# Designing a nanobody against bacterial methylglyoxal synthase

Target, methylglyoxal synthase: MNIALIAHDAKKKLMQNFCIAYRGILSKNDLYATGTTGRLIEEVTNLSVHKYLAGHLGGAQQLGAAIEHNEIDLVIFLRDPLTVKSHEPDVNNVMTLCDMHNIPVATNLASAELLIKSLDRGDLEWREMYK

Starting nanobody, numbered sequentially along its chain: QVQLVESGGGLVQAGGSLRLSCAASGRTSDLAGMGWFRQAPGKEREFVAAISVRFGITYYADSVKGRFTISRDNAKNTVYLQMNSLKPEDTAVYYCAALALYRSSSGDRIRLYYWGQGTQVTVSS

Predicted complex (target, then binder):
Amino acid sequence: MNIALIAHDAKKKLMQNFCIAYRGILSKNDLYATGTTGRLIEEVTNLSVHKYLAGHLGGAQQLGAAIEHNEIDLVIFLRDPLTVKSHEPDVNNVMTLCDMHNIPVATNLASAELLIKSLDRGDLEWREMYK
Amino acid sequence: QVQLVESGGGLVQAGGSLRLSCAASGRTSDLAGMGWFRQAPGKEREFVAAISVRFGITYYADSVKGRFTISRDNAKNTVYLQMNSLKPEDTAVYYCAALALYRSSSGDRIRLYYWGQGTQVTVSS
């Protein structure tokens, strides 16, 4: 399964902690992130992450294109609800692209935990009929 | 372990409608999805539509989106393809497909496709 890992700047440490906690599930899947987020994940884990450009340098658009072409199966987007920065990825745009293909999106840790466990049970495997 | 039987094919004029049915029998508890593929003479088999078993999520090829509707009757393990506004280029043998997913004893995920015999759809101009 192809998993996109996205975090606003204020949530990048939280993303690292999530990937440490769920390394066992994440290592069985293909991981995708913007360059900064991907590097930070690799710094604290032995996970291999496919890295796009940094988010503000076009990485968000590259990831958006992957979602739009139905290449991503699950999105974990740890957003900062209290900050709207112009250079950070827009959660509403990501959610719109995910809705086009019924791709599940988690915007917080509780949702991310539920979704990653659901993925590990095989709840998204029906998507293999398209691929 | 899974048998698929298609029905509802035939000859229809352009602009007409047909409804295909596919009944699944056997060990259907491991099915993750069901769908339809088609093959025109001299062409490769192409995807038409799919529906997920658990949530009924649908997906369509661009060439049929808006004209075809896939649905499923969970109680009967039957999937339907409602084909409206048919065009001569829709002429093909339509195959029902089912995807079963399970884990092997080693923990590997195994994908098994089951195919029906096919039903001919012919759209005359």
């Amino acid at each position: 399964m192809n998993i996109a890992l996205i975090a606003h700047d204020a949530k990048k440490k939280l993303m690292q902690n999530f990937c440490i906690a769920y390394r066992g599930i994440l290592s069985k899947n293909d991981l995708y992130a913007t360059g900064t987020t991907g590097r930070l994940i690799e710094e604290v884990t032995n996970l291999s992450v496919h890295k796009y450009l940094a988010g503000h340098l076009g990485g968000a658009q590259q990831l958006g294109a992957a979602i739009e072409h139905n290449e991503i199966d699950l999105v974990i987007f740890l957003r900062d609800p209290l900050t709207v920065k112009s250079h950070e990825p827009d959660v509403n745009n990501v959610m719109t692209l995910c809705d086009m293909h019924n791709i599940p999106v988690a915007t917080n840790l509780a949702s991310a935990e539920l979704l990653i466990k659901s993925l590990d049970r095989g709840d998204l495997e029906w998507r293999e009929m398209y691929k | 372990q899974v048998q698929l039987v298609e029905s509802g094919g035939g000859l229809v004029q352009a602009g007409g409608s047909l409804r295909l049915s596919c009944a699944a029998s056997g060990r259907t508890s491991d099915l993750a999805g069901m769908g339809w593929f088609r093959q025109a003479p001299g062409k490769e088999r192409e995807f038409v539509a799919a529906i997920s078993v658990r949530f009924g999520i649908t997906y369509y090829a661009d060439s049929v989106k808006g004209r075809f509707t896939i649905s499923r009757d969970n109680a009967k393990n039957t999937v339907y393809l409602q084909m409206n506004s048919l065009k001569p280029e829709d002429t093909a043998v339509y195959y029902c497909a089912a995807l079963a997913l399970y884990r092997s004893s080693s923990g590997d995920r195994i994908r098994l496709y089951y195919w029906g015999q096919g039903t001919q759809v012919t759209v005359s101009s």

All structures and changes in binding described here were predicted by computer, not measured experimentally.

## The binder's three CDR loops

The first variant, G33Y/I57L in CDR1 and CDR2, ranked worse than the starting design. Neither could be placed reliably on the target, so no contact explained the difference.

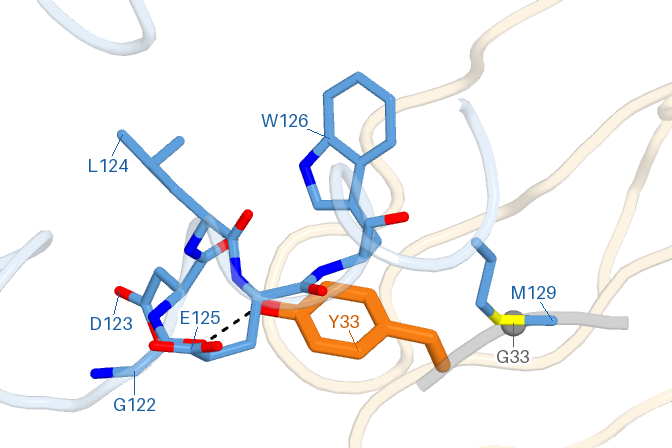
G33Y near target E125, W126 and M129, with the old side chain in gray, the new one in orange and target residues in blue. The close-ups each come from a single predicted structure, whose polar contacts are dashed; the description keeps to bonds found in a majority of the models.

L112Y, in CDR3, left the ranking about the same and was not kept. The new tyrosine found no consistent partner on the target.

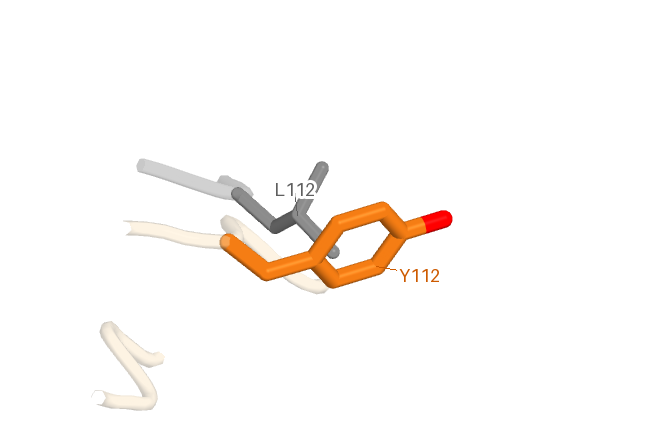
L112Y, with no target residue near enough to be drawn.

The predicted effect of A50S/S52D, in CDR2, was negative. Both positions became more polar, but the binding geometry was too uncertain to show whether that was the cause.

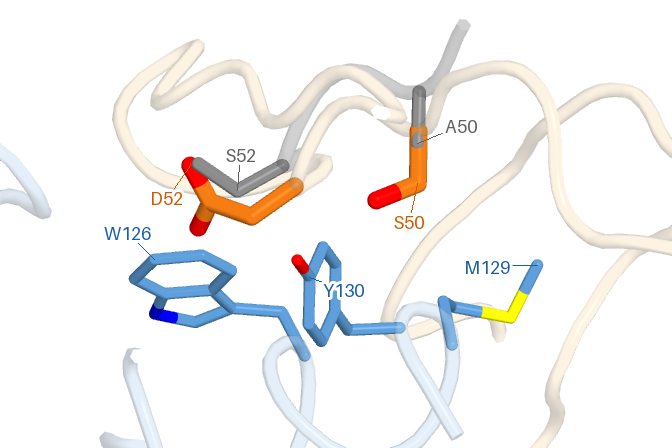
A50S/S52D beside target W126, M129 and Y130.

L101Q/R109H, in CDR3, also ranked worse than the start. Again, there was no dependable placement to interpret.

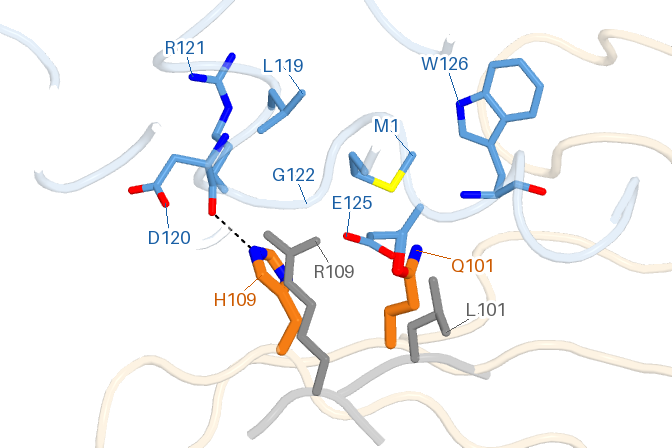
L101Q/R109H with target D120, R121, E125 and W126.

L101A ranked better and became the best design so far. The nanobody now took up a defined position, with A101 against target E125. A methyl group may have allowed a close approach that the larger leucine hindered.

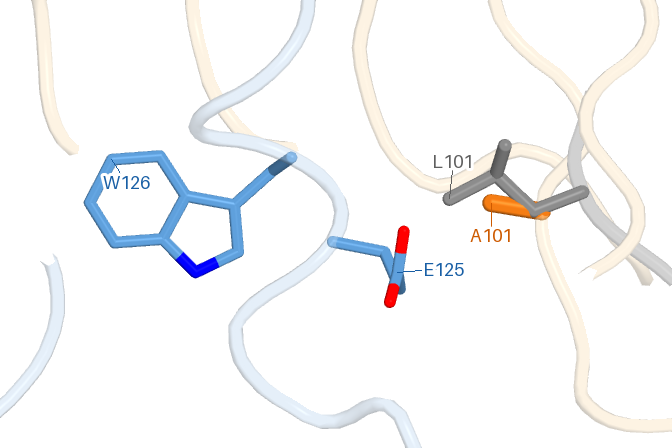
L101A next to target E125 and W126.

## CDR3 and its neighbours at the target's C-terminal helix

Added to the L101A design, A32W/R111S had a strongly negative predicted effect. Binder A32, in CDR1, had rested on target W126, while R111, in CDR3, had formed salt bridges with target E125 and E128. The variant had no reliable placement. Crowding by tryptophan, loss of the charge pairing, or both could have been responsible.

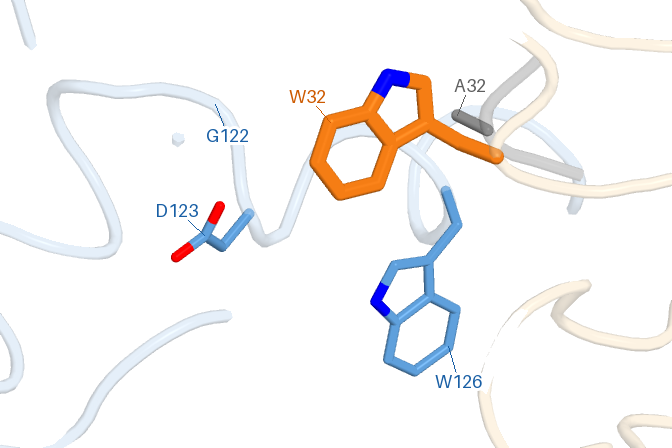
A32W with target G122, D123 and W126.

G107I/Y113H, in CDR3, ranked worse. G107 had only grazed target K28, whereas Y113 had lain against target M129 and hydrogen-bonded to the backbone of E128. The tyrosine had more to lose, but the new geometry was uncertain and neither substitution was tested alone.

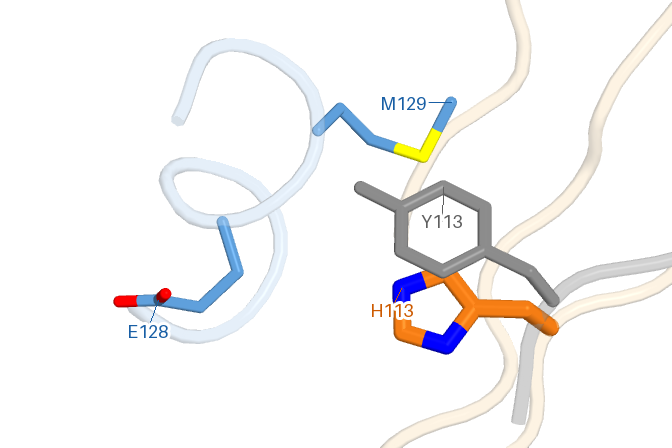
Y113H beside target E128 and M129.

S52I/R109L ranked far worse. In CDR2, S52 had touched target W126. In CDR3, R109 had contacted target M1, hydrogen-bonded to N29 and formed a salt bridge with E125. The variant lacked a well-defined position, perhaps because isoleucine crowded the tryptophan, or because leucine could not replace arginine's polar interactions.

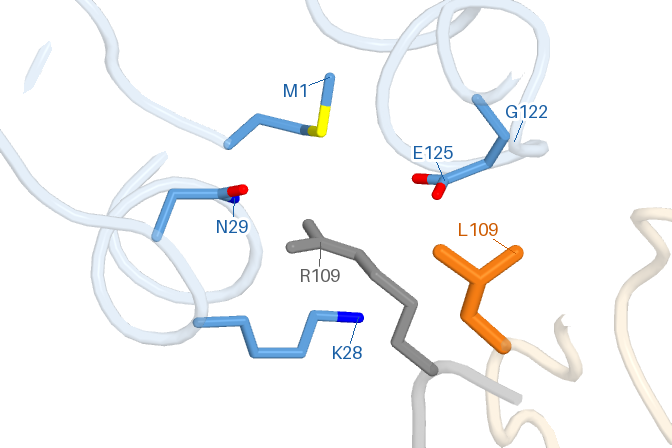
R109L among target M1, K28, N29 and E125.

For R111K/Y113P, the predicted effect was negative, and the binding arrangement became uncertain. Lysine kept the positive charge but lacked the broad guanidinium group with which R111 had bridged target E125 and E128. Proline removed the aromatic ring beside target M129 and restricted the backbone. Either change might explain the decline.

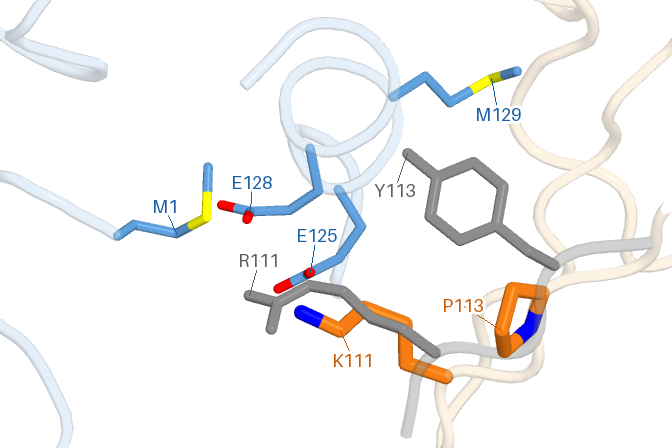
R111K/Y113P near target E125, E128 and M129.

The predicted effect of G33A/R109P was roughly neutral, and the pair was not carried forward. Binder G33 had merely brushed target M129, but A33 packed against both W126 and M129, and framework residue F37 also reached that methionine. Meanwhile, P109 lost the arginine's contacts, and binder Y59 lost those with target W126 and R127. Gains and losses may have cancelled; R109 was evidently dispensable in this combination.

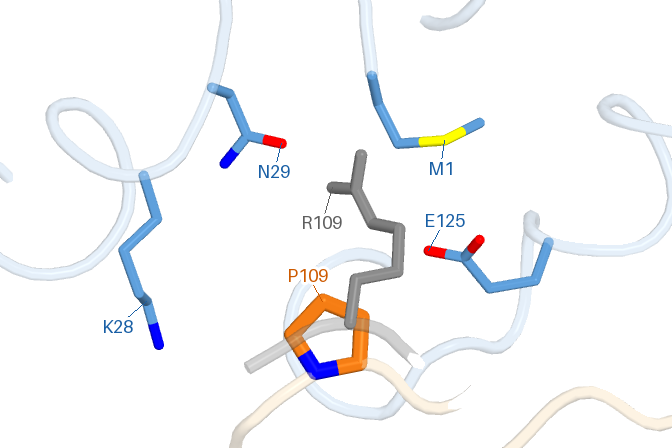
R109P with target M1, K28, N29 and E125.

L99W, in CDR3, ranked far worse than the L101A design. Leucine had sat against target M129, and with tryptophan the nanobody could no longer be positioned reliably. The indole was probably too large for the space beside the methionine.

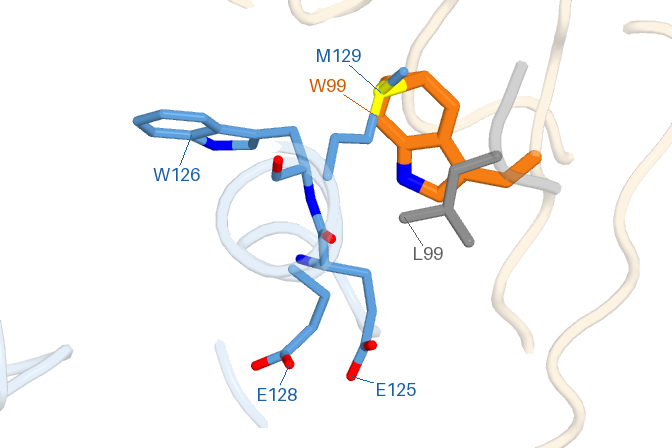
L99W alongside target E125, W126, E128 and M129.

## CDR1 and CDR2 around target W126 and Y130

Y59H/I110V, in CDR2 and CDR3, had a large positive predicted effect and joined L101A in the best design so far. H59 kept the tyrosine's packing against target W126 and Y130 but gave up its hydrogen bonds to target R127 and the backbone of H101. Position 110 had no consistent contact before or after.

Elsewhere, binder F37 met target M129 and binder A50 met target W126. Binder R103 lost its hydrogen bond to the backbone of target D120, and binder R54 approached the similarly charged target R121. The smaller ring at 59 may have improved the overall fit enough to outweigh these costs, although an indirect contribution from I110V could not be excluded.

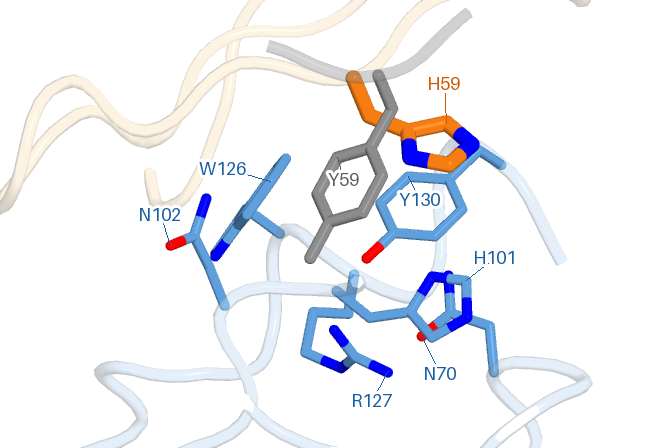
Y59H amid target N70, H101, W126, R127 and Y130.

A32V/G33A, in CDR1, ranked better, and both substitutions were carried forward. V32 stayed against target W126 but no longer touched E125, while A33 turned glycine's glancing contacts with target W126 and M129 into packing.

The CDR2 contacts changed too. A50 moved from target W126 to Y130, I57 gained a backbone hydrogen bond to target Y130, and H59 gained a hydrogen bond to target N70. Binder F47 left target M129, and binder R54 no longer lay near target R121. Slightly larger nonpolar groups plausibly filled the interface better, though neither substitution could be credited alone.

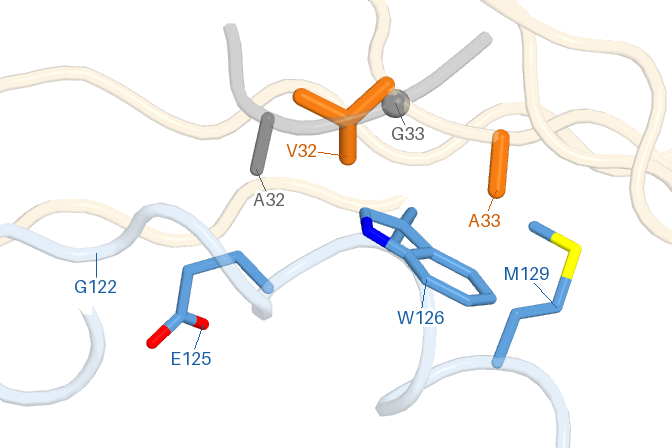
A32V/G33A beside target E125, W126 and M129.

Against this new best design so far, H59F ranked far worse. Phenylalanine packed against target W126 and Y130 but could not reproduce histidine's hydrogen bond to N70. Binder A50 also lost its contact with target Y130, and I57 lost its backbone hydrogen bond there. Together with the earlier tyrosine result, this suggested that a compact ring able to hydrogen-bond suited position 59.

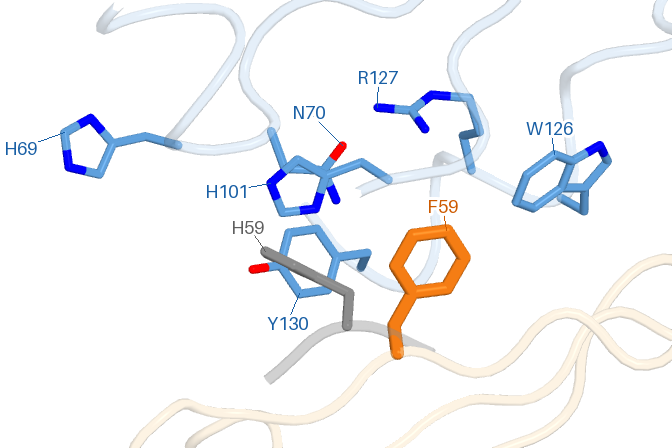
H59F with target N70, W126 and Y130.

I57F, in CDR2, had a negative predicted effect. Like isoleucine, phenylalanine contacted target N102 and W126, but the backbone hydrogen bond to Y130 disappeared. Accommodating the ring may have shifted the binder's main chain.

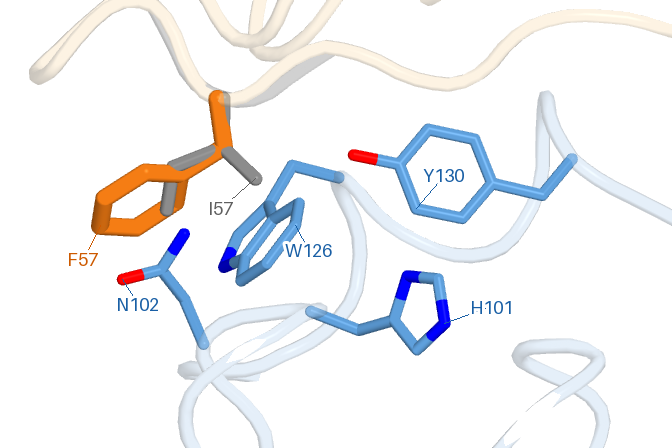
I57F near target N102, W126 and Y130.

## CDR2 and CDR3 along target D120 to Y130

L99I ranked worse than the best design so far. Isoleucine kept the contact with target M129 and added one with E128, while binder V32 reached target E125 and binder A97 reached target M129. However, binder R109 and Y113 lost their packing against target E125 and M129, respectively. Branching closer to the backbone may have disturbed these neighbours, and the added contacts did not compensate.

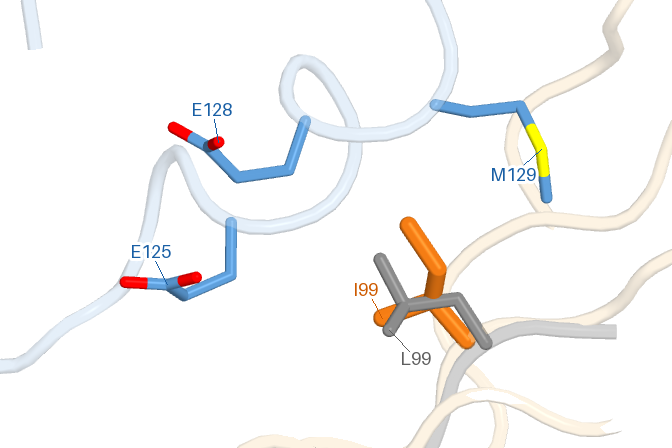
L99I next to target E125, E128 and M129.

The predicted effect of S52T was strongly negative. Threonine still touched target W126, but three CDR2 interactions vanished: A50 packing on target Y130, the I57 backbone hydrogen bond to that tyrosine, and the H59 hydrogen bond to target N70. The same three had been lost with H59F. One extra methyl group apparently sufficed to unseat the loop.

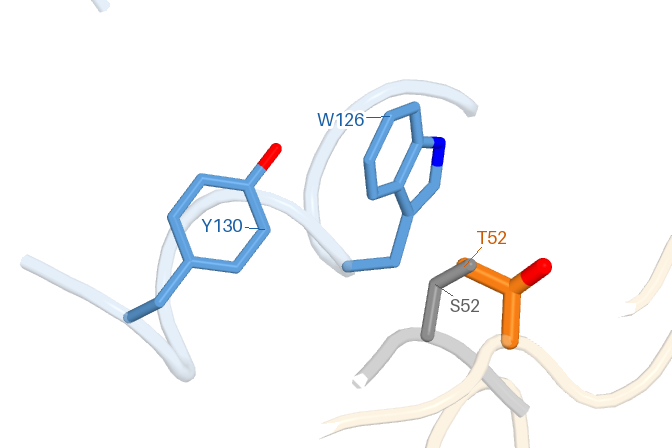
S52T beside target W126 and Y130.

R103H/R109M, in CDR3, ranked worse. Both arginines had hydrogen-bonded to the backbone of target D120. H103 instead contacted target R121 and bonded to its backbone, while M109 stayed against target E125 without the salt bridge. Losing these polar interactions may have mattered, but the neutral G33A/R109P result cautioned against blaming position 109 alone.

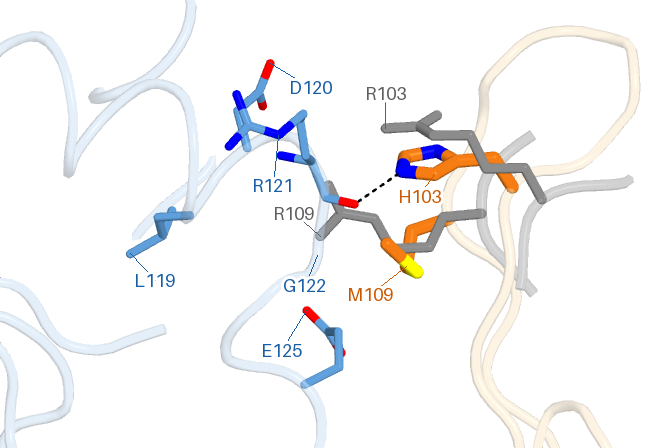
R103H/R109M with target D120, R121 and E125.

## The interface as a whole

The best design overall carried A32V/G33A/Y59H/L101A/I110V. It ranked far better than the start, and its interface was predicted with moderate confidence.

Final nanobody: QVQLVESGGGLVQAGGSLRLSCAASGRTSDLVAMGWFRQAPGKEREFVAAISVRFGITHYADSVKGRFTISRDNAKNTVYLQMNSLKPEDTAVYYCAALAAYRSSSGDRVRLYYWGQGTQVTVSS

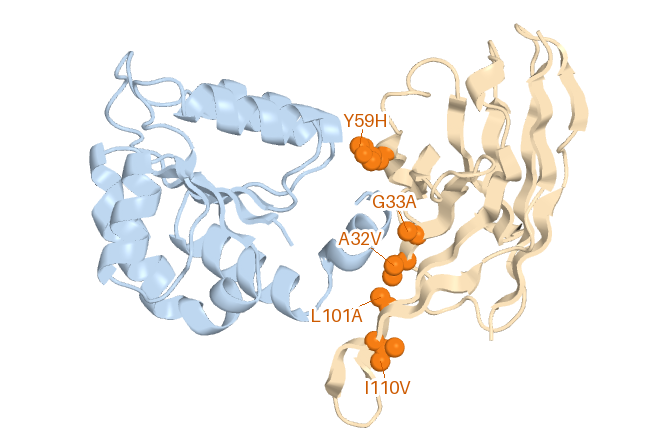
The final complex, with the target in pale blue, the binder in pale orange and side chains that differ from the start as orange spheres.

The predictions favored a binder fitted closely around target W126, M129 and Y130. Small nonpolar side chains at binder positions 32, 33 and 50 supplied this packing, along with leucine at 99 and aromatic rings at 37, 47 and 113. In CDR2, they favored serine at 52, isoleucine at 57 and histidine at 59, a combination that supported hydrogen bonds to target Y130 and N70.

Beside the acidic target residues E125 and E128, the preferred binder had alanine at 101 and arginine at 111. Arginines at 103 and 109 added hydrogen bonds to the backbone of target D120, and R109 also paired with target E125, although no arginine was tested alone.

The changes to avoid, by these predictions, were extra bulk at binder positions 52, 57 and 99, branching next to the backbone at 52 or 99, and a purely nonpolar ring at 59. Around this helix, even a conservative substitution could keep its own contact while costing its neighbours theirs.